# Substitutions in a minibinder against GrpE

The target is protein GrpE from Pseudomonas putida.

Target sequence: MADEQLNEKDLNVEETGAGNAADTRVLELEEQLAAAKDQALRAVADLQNVRRRAEQDVEKAHKFALEKFSSDLLPVIDSLELALAHSSAEDEHVKQIREGVELTLKMFQDTLKRYNLEAVDPHGQPFNPEHHQAMAMQENAEVEPNSVLNVFQKGYLLNGRLLRPAMVVVSKAPSAAQPSINEKA

Starting binder sequence: GDPESQALLRRALRLYQKAGRIWEELREVVDSFGDDDDEVQQMEGLIEDLSEIIQEALRRVRRMMRQ

Structure prediction before any mutation:
Amino acid sequence: MADEQLNEKDLNVEETGAGNAADTRVLELEEQLAAAKDQALRAVADLQNVRRRAEQDVEKAHKFALEKFSSDLLPVIDSLELALAHSSAEDEHVKQIREGVELTLKMFQDTLKRYNLEAVDPHGQPFNPEHHQAMAMQENAEVEPNSVLNVFQKGYLLNGRLLRPAMVVVSKAPSAAQPSINEKA
Amino acid sequence: GDPESQALLRRALRLYQKAGRIWEELREVVDSFGDDDDEVQQMEGLIEDLSEIIQEALRRVRRMMRQ
Repeated sequence: MADEQLNEKDLNVEETGAGNAADTRVLELEEQLAAAKDQALRAVADLQNVRRRAEQDVEKAHKFALEKFSSDLLPVIDSLELALAHSSAEDEHVKQIREGVELTLKMFQDTLKRYNLEAVDPHGQPFNPEHHQAMAMQENAEVEPNSVLNVFQKGYLLNGRLLRPAMVVVSKAPSAAQPSINEKA
Repeated sequence: GDPESQALLRRALRLYQKAGRIWEELREVVDSFGDDDDEVQQMEGLIEDLSEIIQEALRRVRRMMRQ
């Protein structure tokens, strides 16, 4: 009992000669605490902003990596298509091998499509400068002008954005001369 | 004939093996990402599914070459 009051009186003894000093010290400590809390809150906010910026930067880096990764796949696909173009379908043994390569190529393209990497293969469609690049123009009276006659290399979209254009030959109207006619008739 | 068939098989074999090496290099890069966002998942899915296709294609070509 007396020990509790002695502790209280011990704490209060300094008030007799230092009452203003004790009140000043408490106010100083309260101000220091408030400043420390404010500094801590500002530091947390800054860290959250830095973290948010870093997450955005990582996402941008991953999007760039996906584009590079996807672009590195295309030469493999192009080489398979080229191998098919340079092989004869007349020999039964070659035909079986070609069918295996065609299956692999189809499975690749179907897989790429499931992951939003879609081929642009616009044979017979109107020329679209947003997705196609004209390698040459060729007079052709049998199709509408500005149509894709031939696709030398397929284009690709990644997540709807052009990764590379299709390389095509585009029709144009014949000059004032007669339309091109099948010479074999 | 037989020479044309072997040339096509060897060309396919080399292309499939090159694709497999590219997949492995890309897998190491993708594994180094600590995050599991949409782009990382997309690259992981492509690597896994294309690797399965390549392994089947390699088995088929090697069978045709009569190891």

Every structure and binding outcome here is a computed prediction, not a measurement.

## Q42R/D49E/R60F

In the binder's second helix, Q42 touches target L66 and Y115, D49 bonds with target R114 and Y115, and R60 hydrogen-bonds to target G100 and T104. What does Q42R/D49E/R60F do?

It is predicted to bind better and becomes the parent, the design on which further trials build. E49 keeps the R114 salt bridge and Y115 hydrogen bond while reaching target T111. R42 retains only packing against Y115, and F60 rests on G100 without the old hydrogen bonds. Glutamate's extra reach may help, but no substitution can take the credit alone.

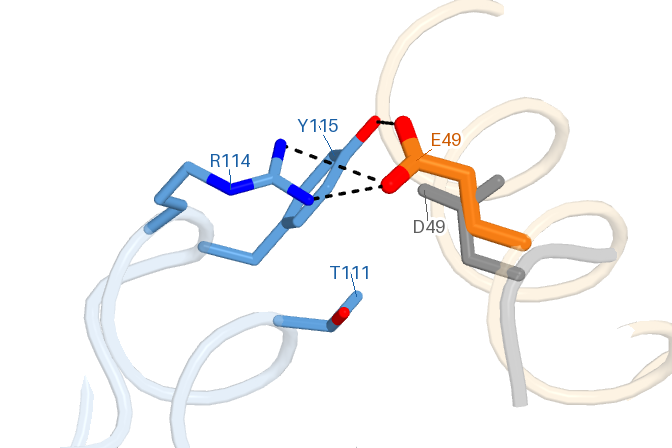
D49E with target T111, R114 and Y115, showing the old side chain in gray, the new in orange and target residues in blue. Throughout, dashed lines are the polar contacts of just the one model drawn; a bond that most other predictions lack is treated as absent in the text.

## E4L

Binder E4, early in the first helix, hydrogen-bonds to the backbone of target S88 and leans on target V94. How does E4L fare?

Computed binding drops sharply. Leucine only grazes V94, and its side chain cannot hydrogen-bond to S88, so it probably gives up a polar contact with little packing in return.

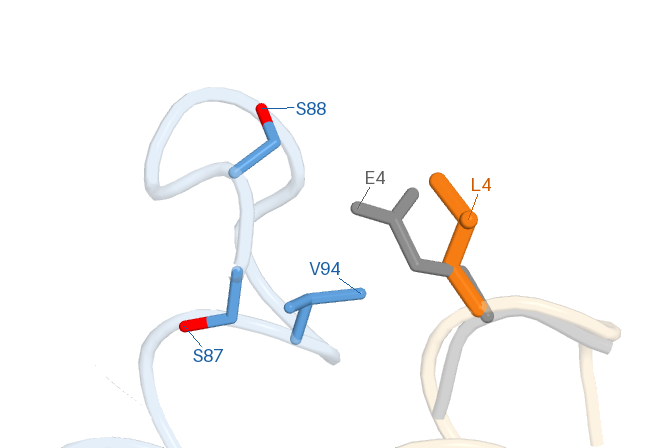
E4L beside target S87, S88 and V94.

## L26I

L26, in the binder's first helix, lies against target A65 and F69. What happens with its isomer, in L26I?

The variant is predicted to bind far worse, and no reliable pose emerges. Isoleucine branches closer to the backbone, a shape that may fit poorly here despite the similar chemistry.

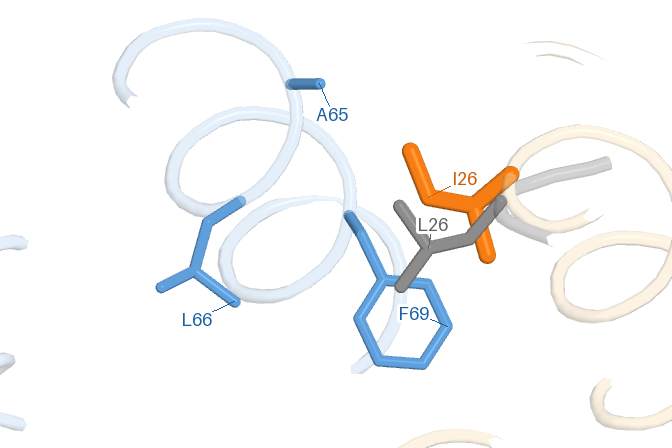
L26I with target A65, L66 and F69.

## E4A/L26W/L46Y

Binder E4 contacts target S88 and V94, binder L26 meets target A65 and F69, and binder L46, in the second helix, touches target Y115. What comes of E4A/L26W/L46Y?

Predicted binding is about the same, so the parent stays. W26 adds target K68 and a hydrogen bond to target D72. Y46 spreads over target L66, F69, L112 and Y115 and hydrogen-bonds to target S70. These gains may offset the S88 bond that A4 lacks.

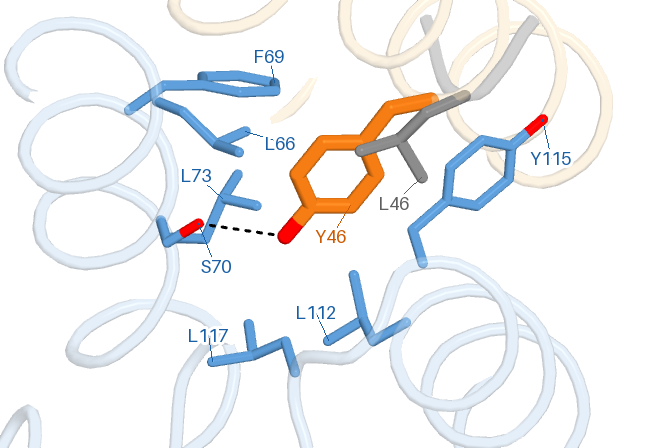
L46Y among target L66, F69, S70, L73, L112, Y115 and L117.

## E25V

The binder's E25 rests against target F69 from the first helix. What is the effect of E25V?

It is expected to reduce affinity greatly. The binder cannot be placed with confidence, so contacts offer no explanation, though valine's lower preference for helices could contribute.

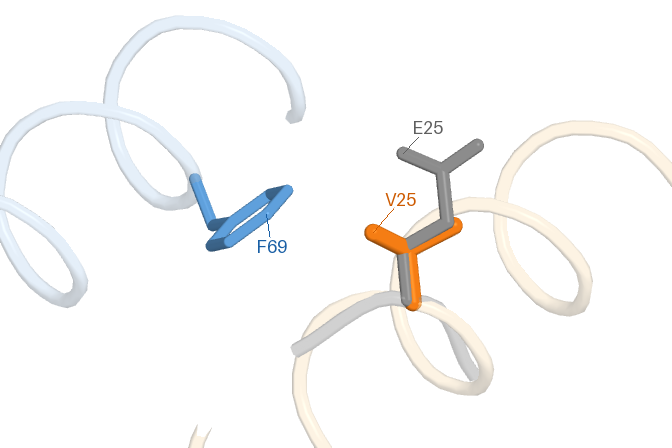
E25V next to target F69.

## V29F/I53V/E56V

V29, in the binder's first helix, touches target F69. In the second, I53 meets target M107 and F108, while E56 has no consistent partner. How does V29F/I53V/E56V compare?

The modelled interaction gets weaker. F29 shifts to target A65, V53 keeps the same neighbours, and V56 reaches M107. Leaving F69 or shrinking residue 53 could be costly, but the trial does not separate these effects.

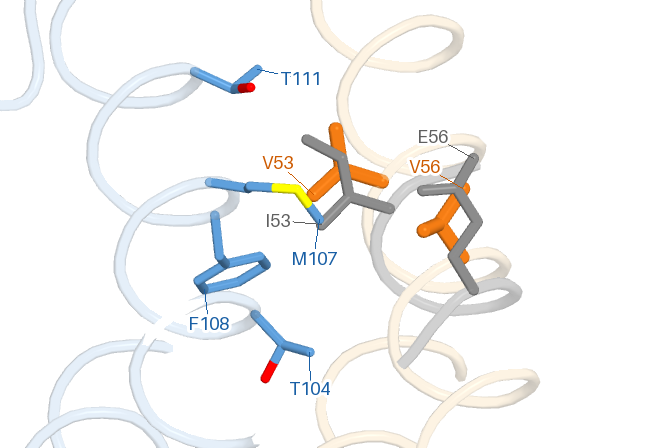
I53V/E56V with target T104, M107, F108 and T111.

## Y16T

Y16, midway along the binder's first helix, covers target L80 and hydrogen-bonds to target T104 and the backbone of target V101. What follows from Y16T?

Computed binding falls steeply, leaving no dependable pose. Threonine retains a hydroxyl but is probably too short to span the target helices as the aromatic ring does.

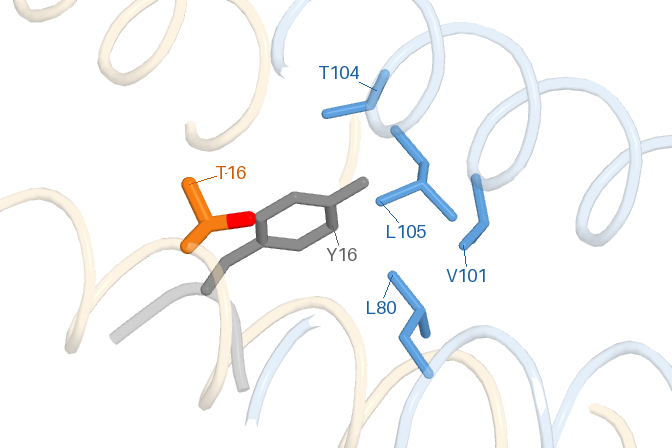
Y16T with target L80, V101, T104 and L105.

## S5H

Near the start of the binder's first helix, S5 just brushes target H93, V94 and I97. What does the larger side chain of S5H bring?

It is predicted to diminish binding severely. H5 settles against V94 and I97, but binder E4 loses its packing with target S88 and V94. The ring may be crowding its neighbour out.

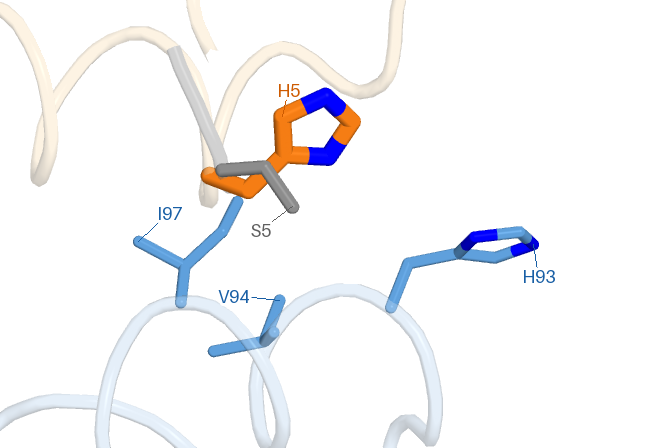
S5H beside target H93, V94 and I97.

## L15I

From the binder's first helix, L15 sits against target V76, S79 and L80. How does L15I turn out?

It is expected to enhance affinity and is carried forward. I15 touches the same residues, while binder A19, F33 and L46 gain contact with target V76, A65 and F69, respectively. Other contacts lapse, so the benefit may come from a subtle reseating of the helices.

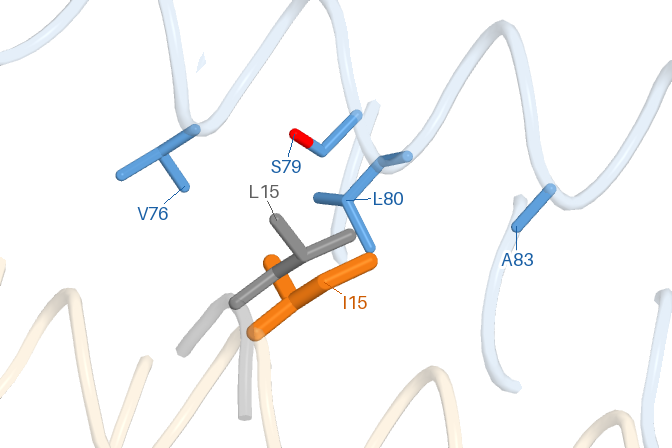
L15I with target V76, S79, L80 and A83.

## F60S

F60, late in the binder's second helix, lies over target I97 and G100. What happens when F60S removes the ring?

Computed binding hardly moves, and the parent keeps F60. S60 makes no lasting contact with the target, suggesting that packing at this position contributes little.

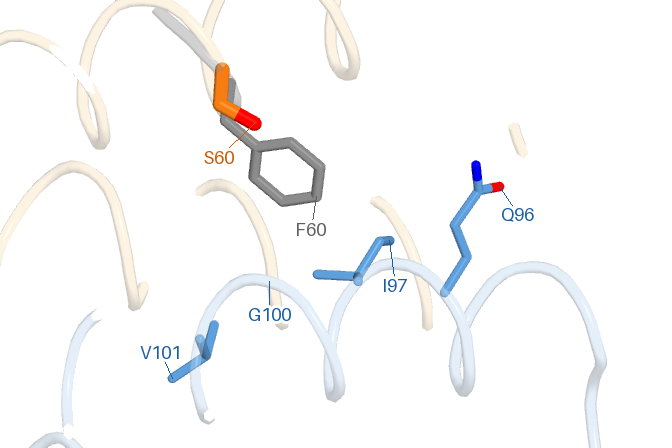
F60S near target Q96, I97, G100 and V101.

## L46W

In the parent's second helix, L46 contacts target F69 and Y115. What is the result of L46W?

The modelled interaction gets slightly weaker. W46 keeps Y115 and reaches target L66 and L112, but both it and binder I47 lose F69. The site seems to accept a large ring without profiting from it.

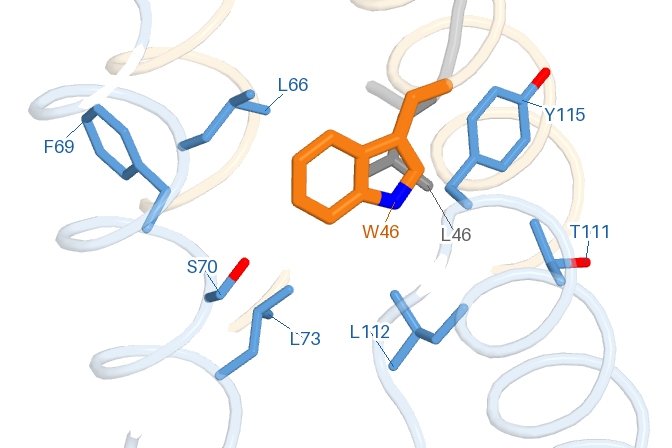
L46W among target L66, F69, S70, L73, T111, L112 and Y115.

## L46I

What if that same binder leucine, against target F69 and Y115, undergoes L46I?

This variant is predicted to bind worse. I46 retains both partners, so its own contacts do not explain the result. Its branching may shift the binder, whose I15 and W23 lose target V76 and L73, respectively.

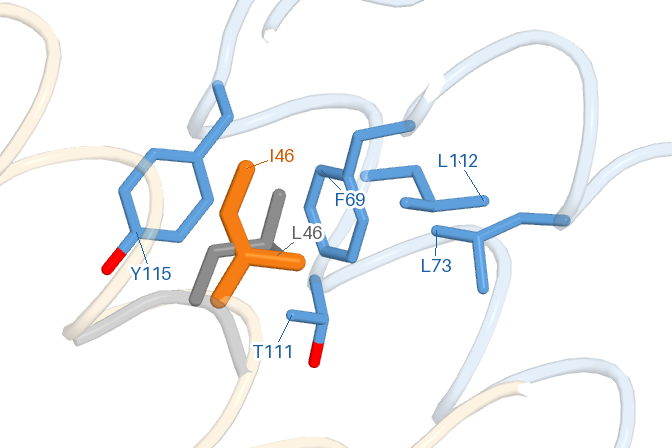
L46I with target F69, L73, T111, L112 and Y115.

## F33T

F33, in the loop joining the binder's helices, presses against target H62 and A65. How does the interface respond to F33T?

Computed binding goes down by a large margin. T33 only skims H62, which suggests that the aromatic ring provides the reach and surface to secure this end of the binder.

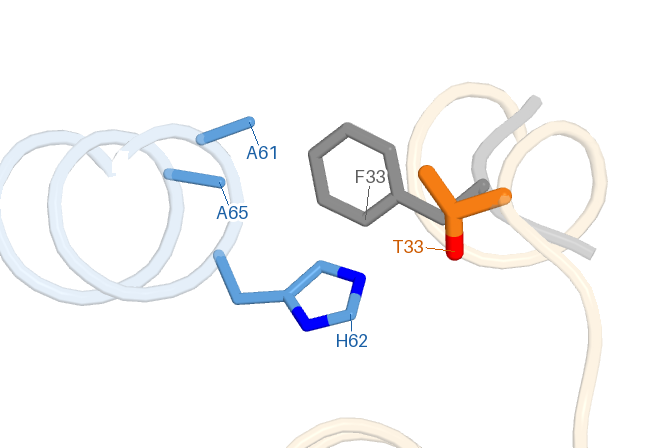
F33T beside target A61, H62 and A65.

## D2S/E4V/I54W

Near the binder's N-terminus, D2 lies close to the like charge of target D91, and E4 contacts target S88 and V94. In its second helix, I54 meets target F108. What does D2S/E4V/I54W do?

It is predicted to bind far worse, with no trustworthy pose. Crowding at F108 or losing the S88 bond might outweigh any relief of repulsion, but the cause is unresolved.

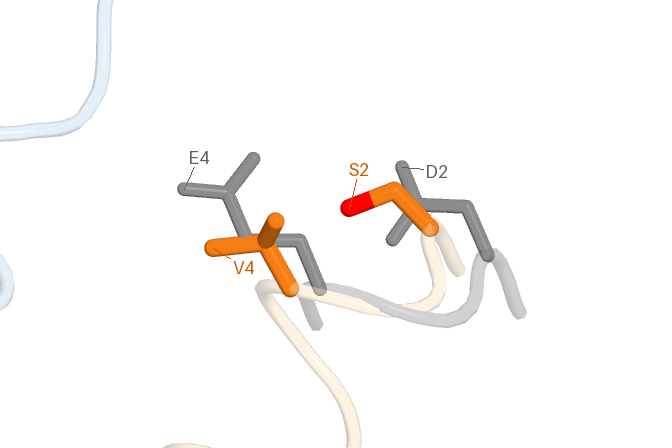
D2S/E4V, with the old binder overlaid on the new pose and no target residue near enough to draw.

## I15L/Y16F/M43R

Binder I15 touches target V76, S79 and L80, binder Y16 meets target L80 and T104, and binder M43, in the second helix, rests on target L66. Where does I15L/Y16F/M43R lead?

The modelled interaction becomes much weaker. L15 loses V76, while F16 keeps its partners and adds target F108. R43 forms a salt bridge with target E59 and a hydrogen bond to the backbone of target H62. Undoing L15I probably costs something, and confining arginine's charge beside L66 may cost more than its bonds repay.

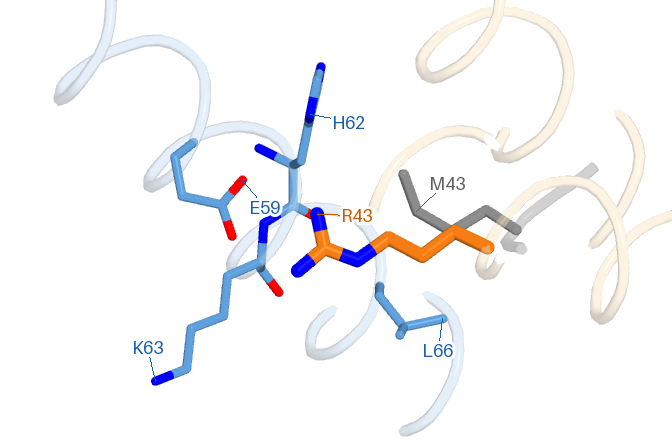
M43R with target E59, H62, K63 and L66.

## Y16Q/I22H/G45D

On the binder's first helix, Y16 contacts target L80 and T104, and I22 touches target D72. On its second, G45 grazes target Y115. How does Y16Q/I22H/G45D fare?

A large loss of affinity is expected, and no convincing pose is found. All three substitutions add polarity, which plausibly suits this largely hydrophobic surface poorly, though none can be blamed individually.

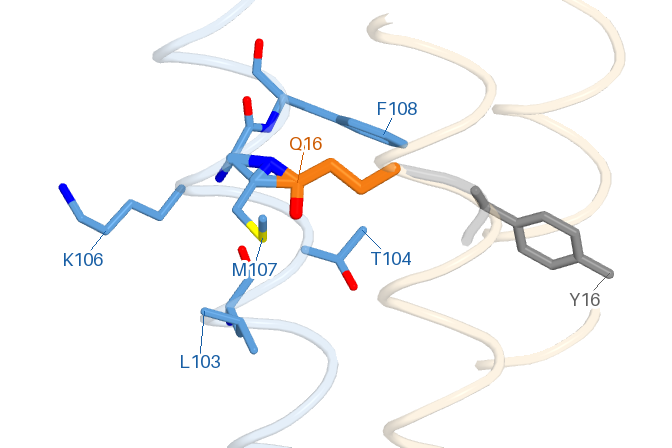
Y16Q, with the old binder overlaid on the new pose, near target L103, T104, K106, M107 and F108.

## I15A/Y16F/A19L

Along the binder's first helix, I15 covers target V76, S79 and L80, Y16 meets target L80 and T104, and A19 touches target V76. What happens when I15A/Y16F/A19L redistributes their bulk?

Predicted affinity stays roughly level, and the parent is retained. A15 holds only L80, F16 keeps both partners, and L19 reaches V76 and target F108. Growth at 19 may compensate for shrinkage at 15, and the tyrosine hydroxyl appears dispensable in this setting.

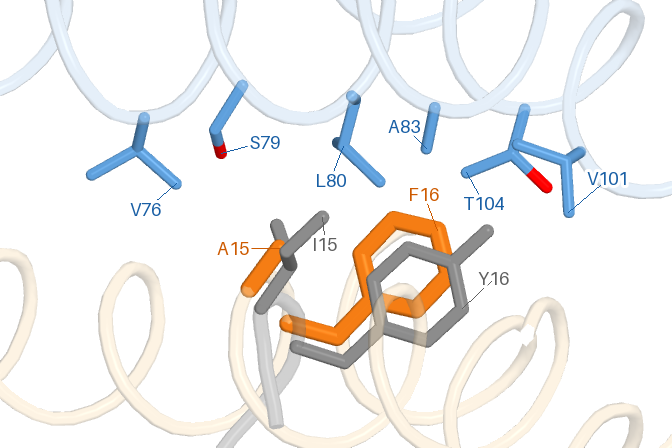
I15A/Y16F with target V76, S79, L80, A83, V101 and T104.

## W23I

W23, in the binder's first helix, lies against target L73 and F108. What comes of the smaller side chain in W23I?

It is predicted to boost binding, and the variant becomes the parent. I23 contacts target F69 instead, while binder I22 gains F69 and L73 and binder K18 gains target V76. Removing the bulky ring may let the helix settle closer.

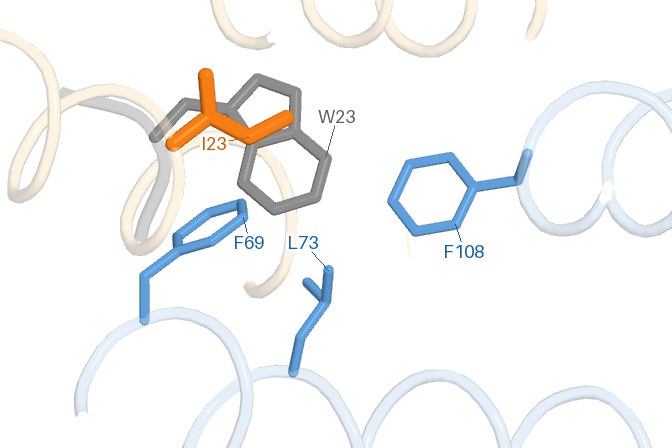
W23I with target F69, L73 and F108.

## A19W/D37A/M43S

The parent's A19 lightly touches target V76, its loop residue D37 brushes target H62, and its M43 now rests on that histidine. What is the effect of A19W/D37A/M43S?

Computed binding is essentially unchanged, so the parent stands. W19 reaches target L73, V76, I77, L80, L105 and F108, S43 hydrogen-bonds to H62, and A37 has no stable partner. Binder Y16 loses L80, so the new packing may partly displace the old.

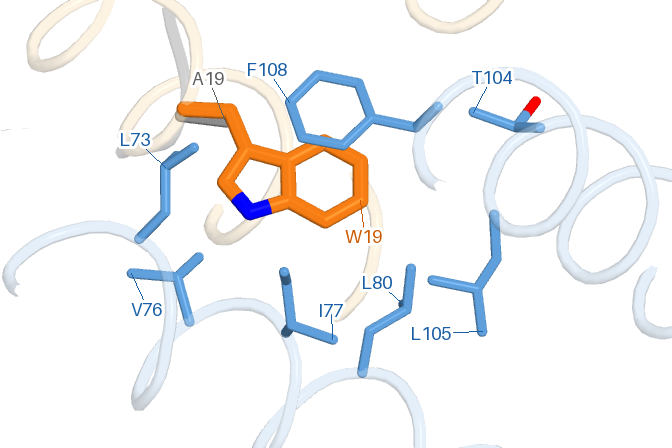
A19W among target L73, V76, I77, L80, T104, L105 and F108.

## L15I/W23I/Q42R/D49E/R60F

Which design ranks highest overall?

The one carrying L15I/W23I/Q42R/D49E/R60F has a confidently modelled interface and is predicted to bind far better than the start.

Final binder sequence: GDPESQALLRRALRIYQKAGRIIEELREVVDSFGDDDDEVQRMEGLIEELSEIIQEALRFVRRMMRQ

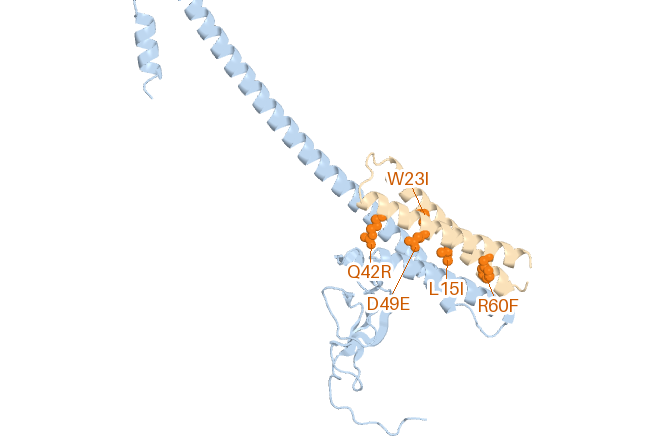
The final complex, with the target in pale blue, the binder in pale orange and side chains that differ from the start as orange spheres.

What does GrpE want from a binder?

The predictions favor a continuous hydrophobic face with polar contacts at its edges. On the binder's first helix, that means L8 against target A83 and I97, isoleucine at 15 against target V76 and L80, and an aromatic ring at 16 between target L80 and T104. Binder I22, I23, L26 and L46 gather around target F69, binder L50, I53 and I54 cover target F108, and the loop's F33 meets target H62 and A65. At the edges, the favored design has glutamates at 4, for the backbone of target S88, and at 49, for target R114 and Y115. Binder position 60 accepts either phenylalanine or serine.

The predictions disfavor threonine at binder positions 16 and 33, isoleucine at 26 and 46, leucine at 4, histidine at 5 and valine at 25. Variants with larger rings at 19, 26 or 46 reach more of the target without improving computed binding, so fit appears to matter more than bulk.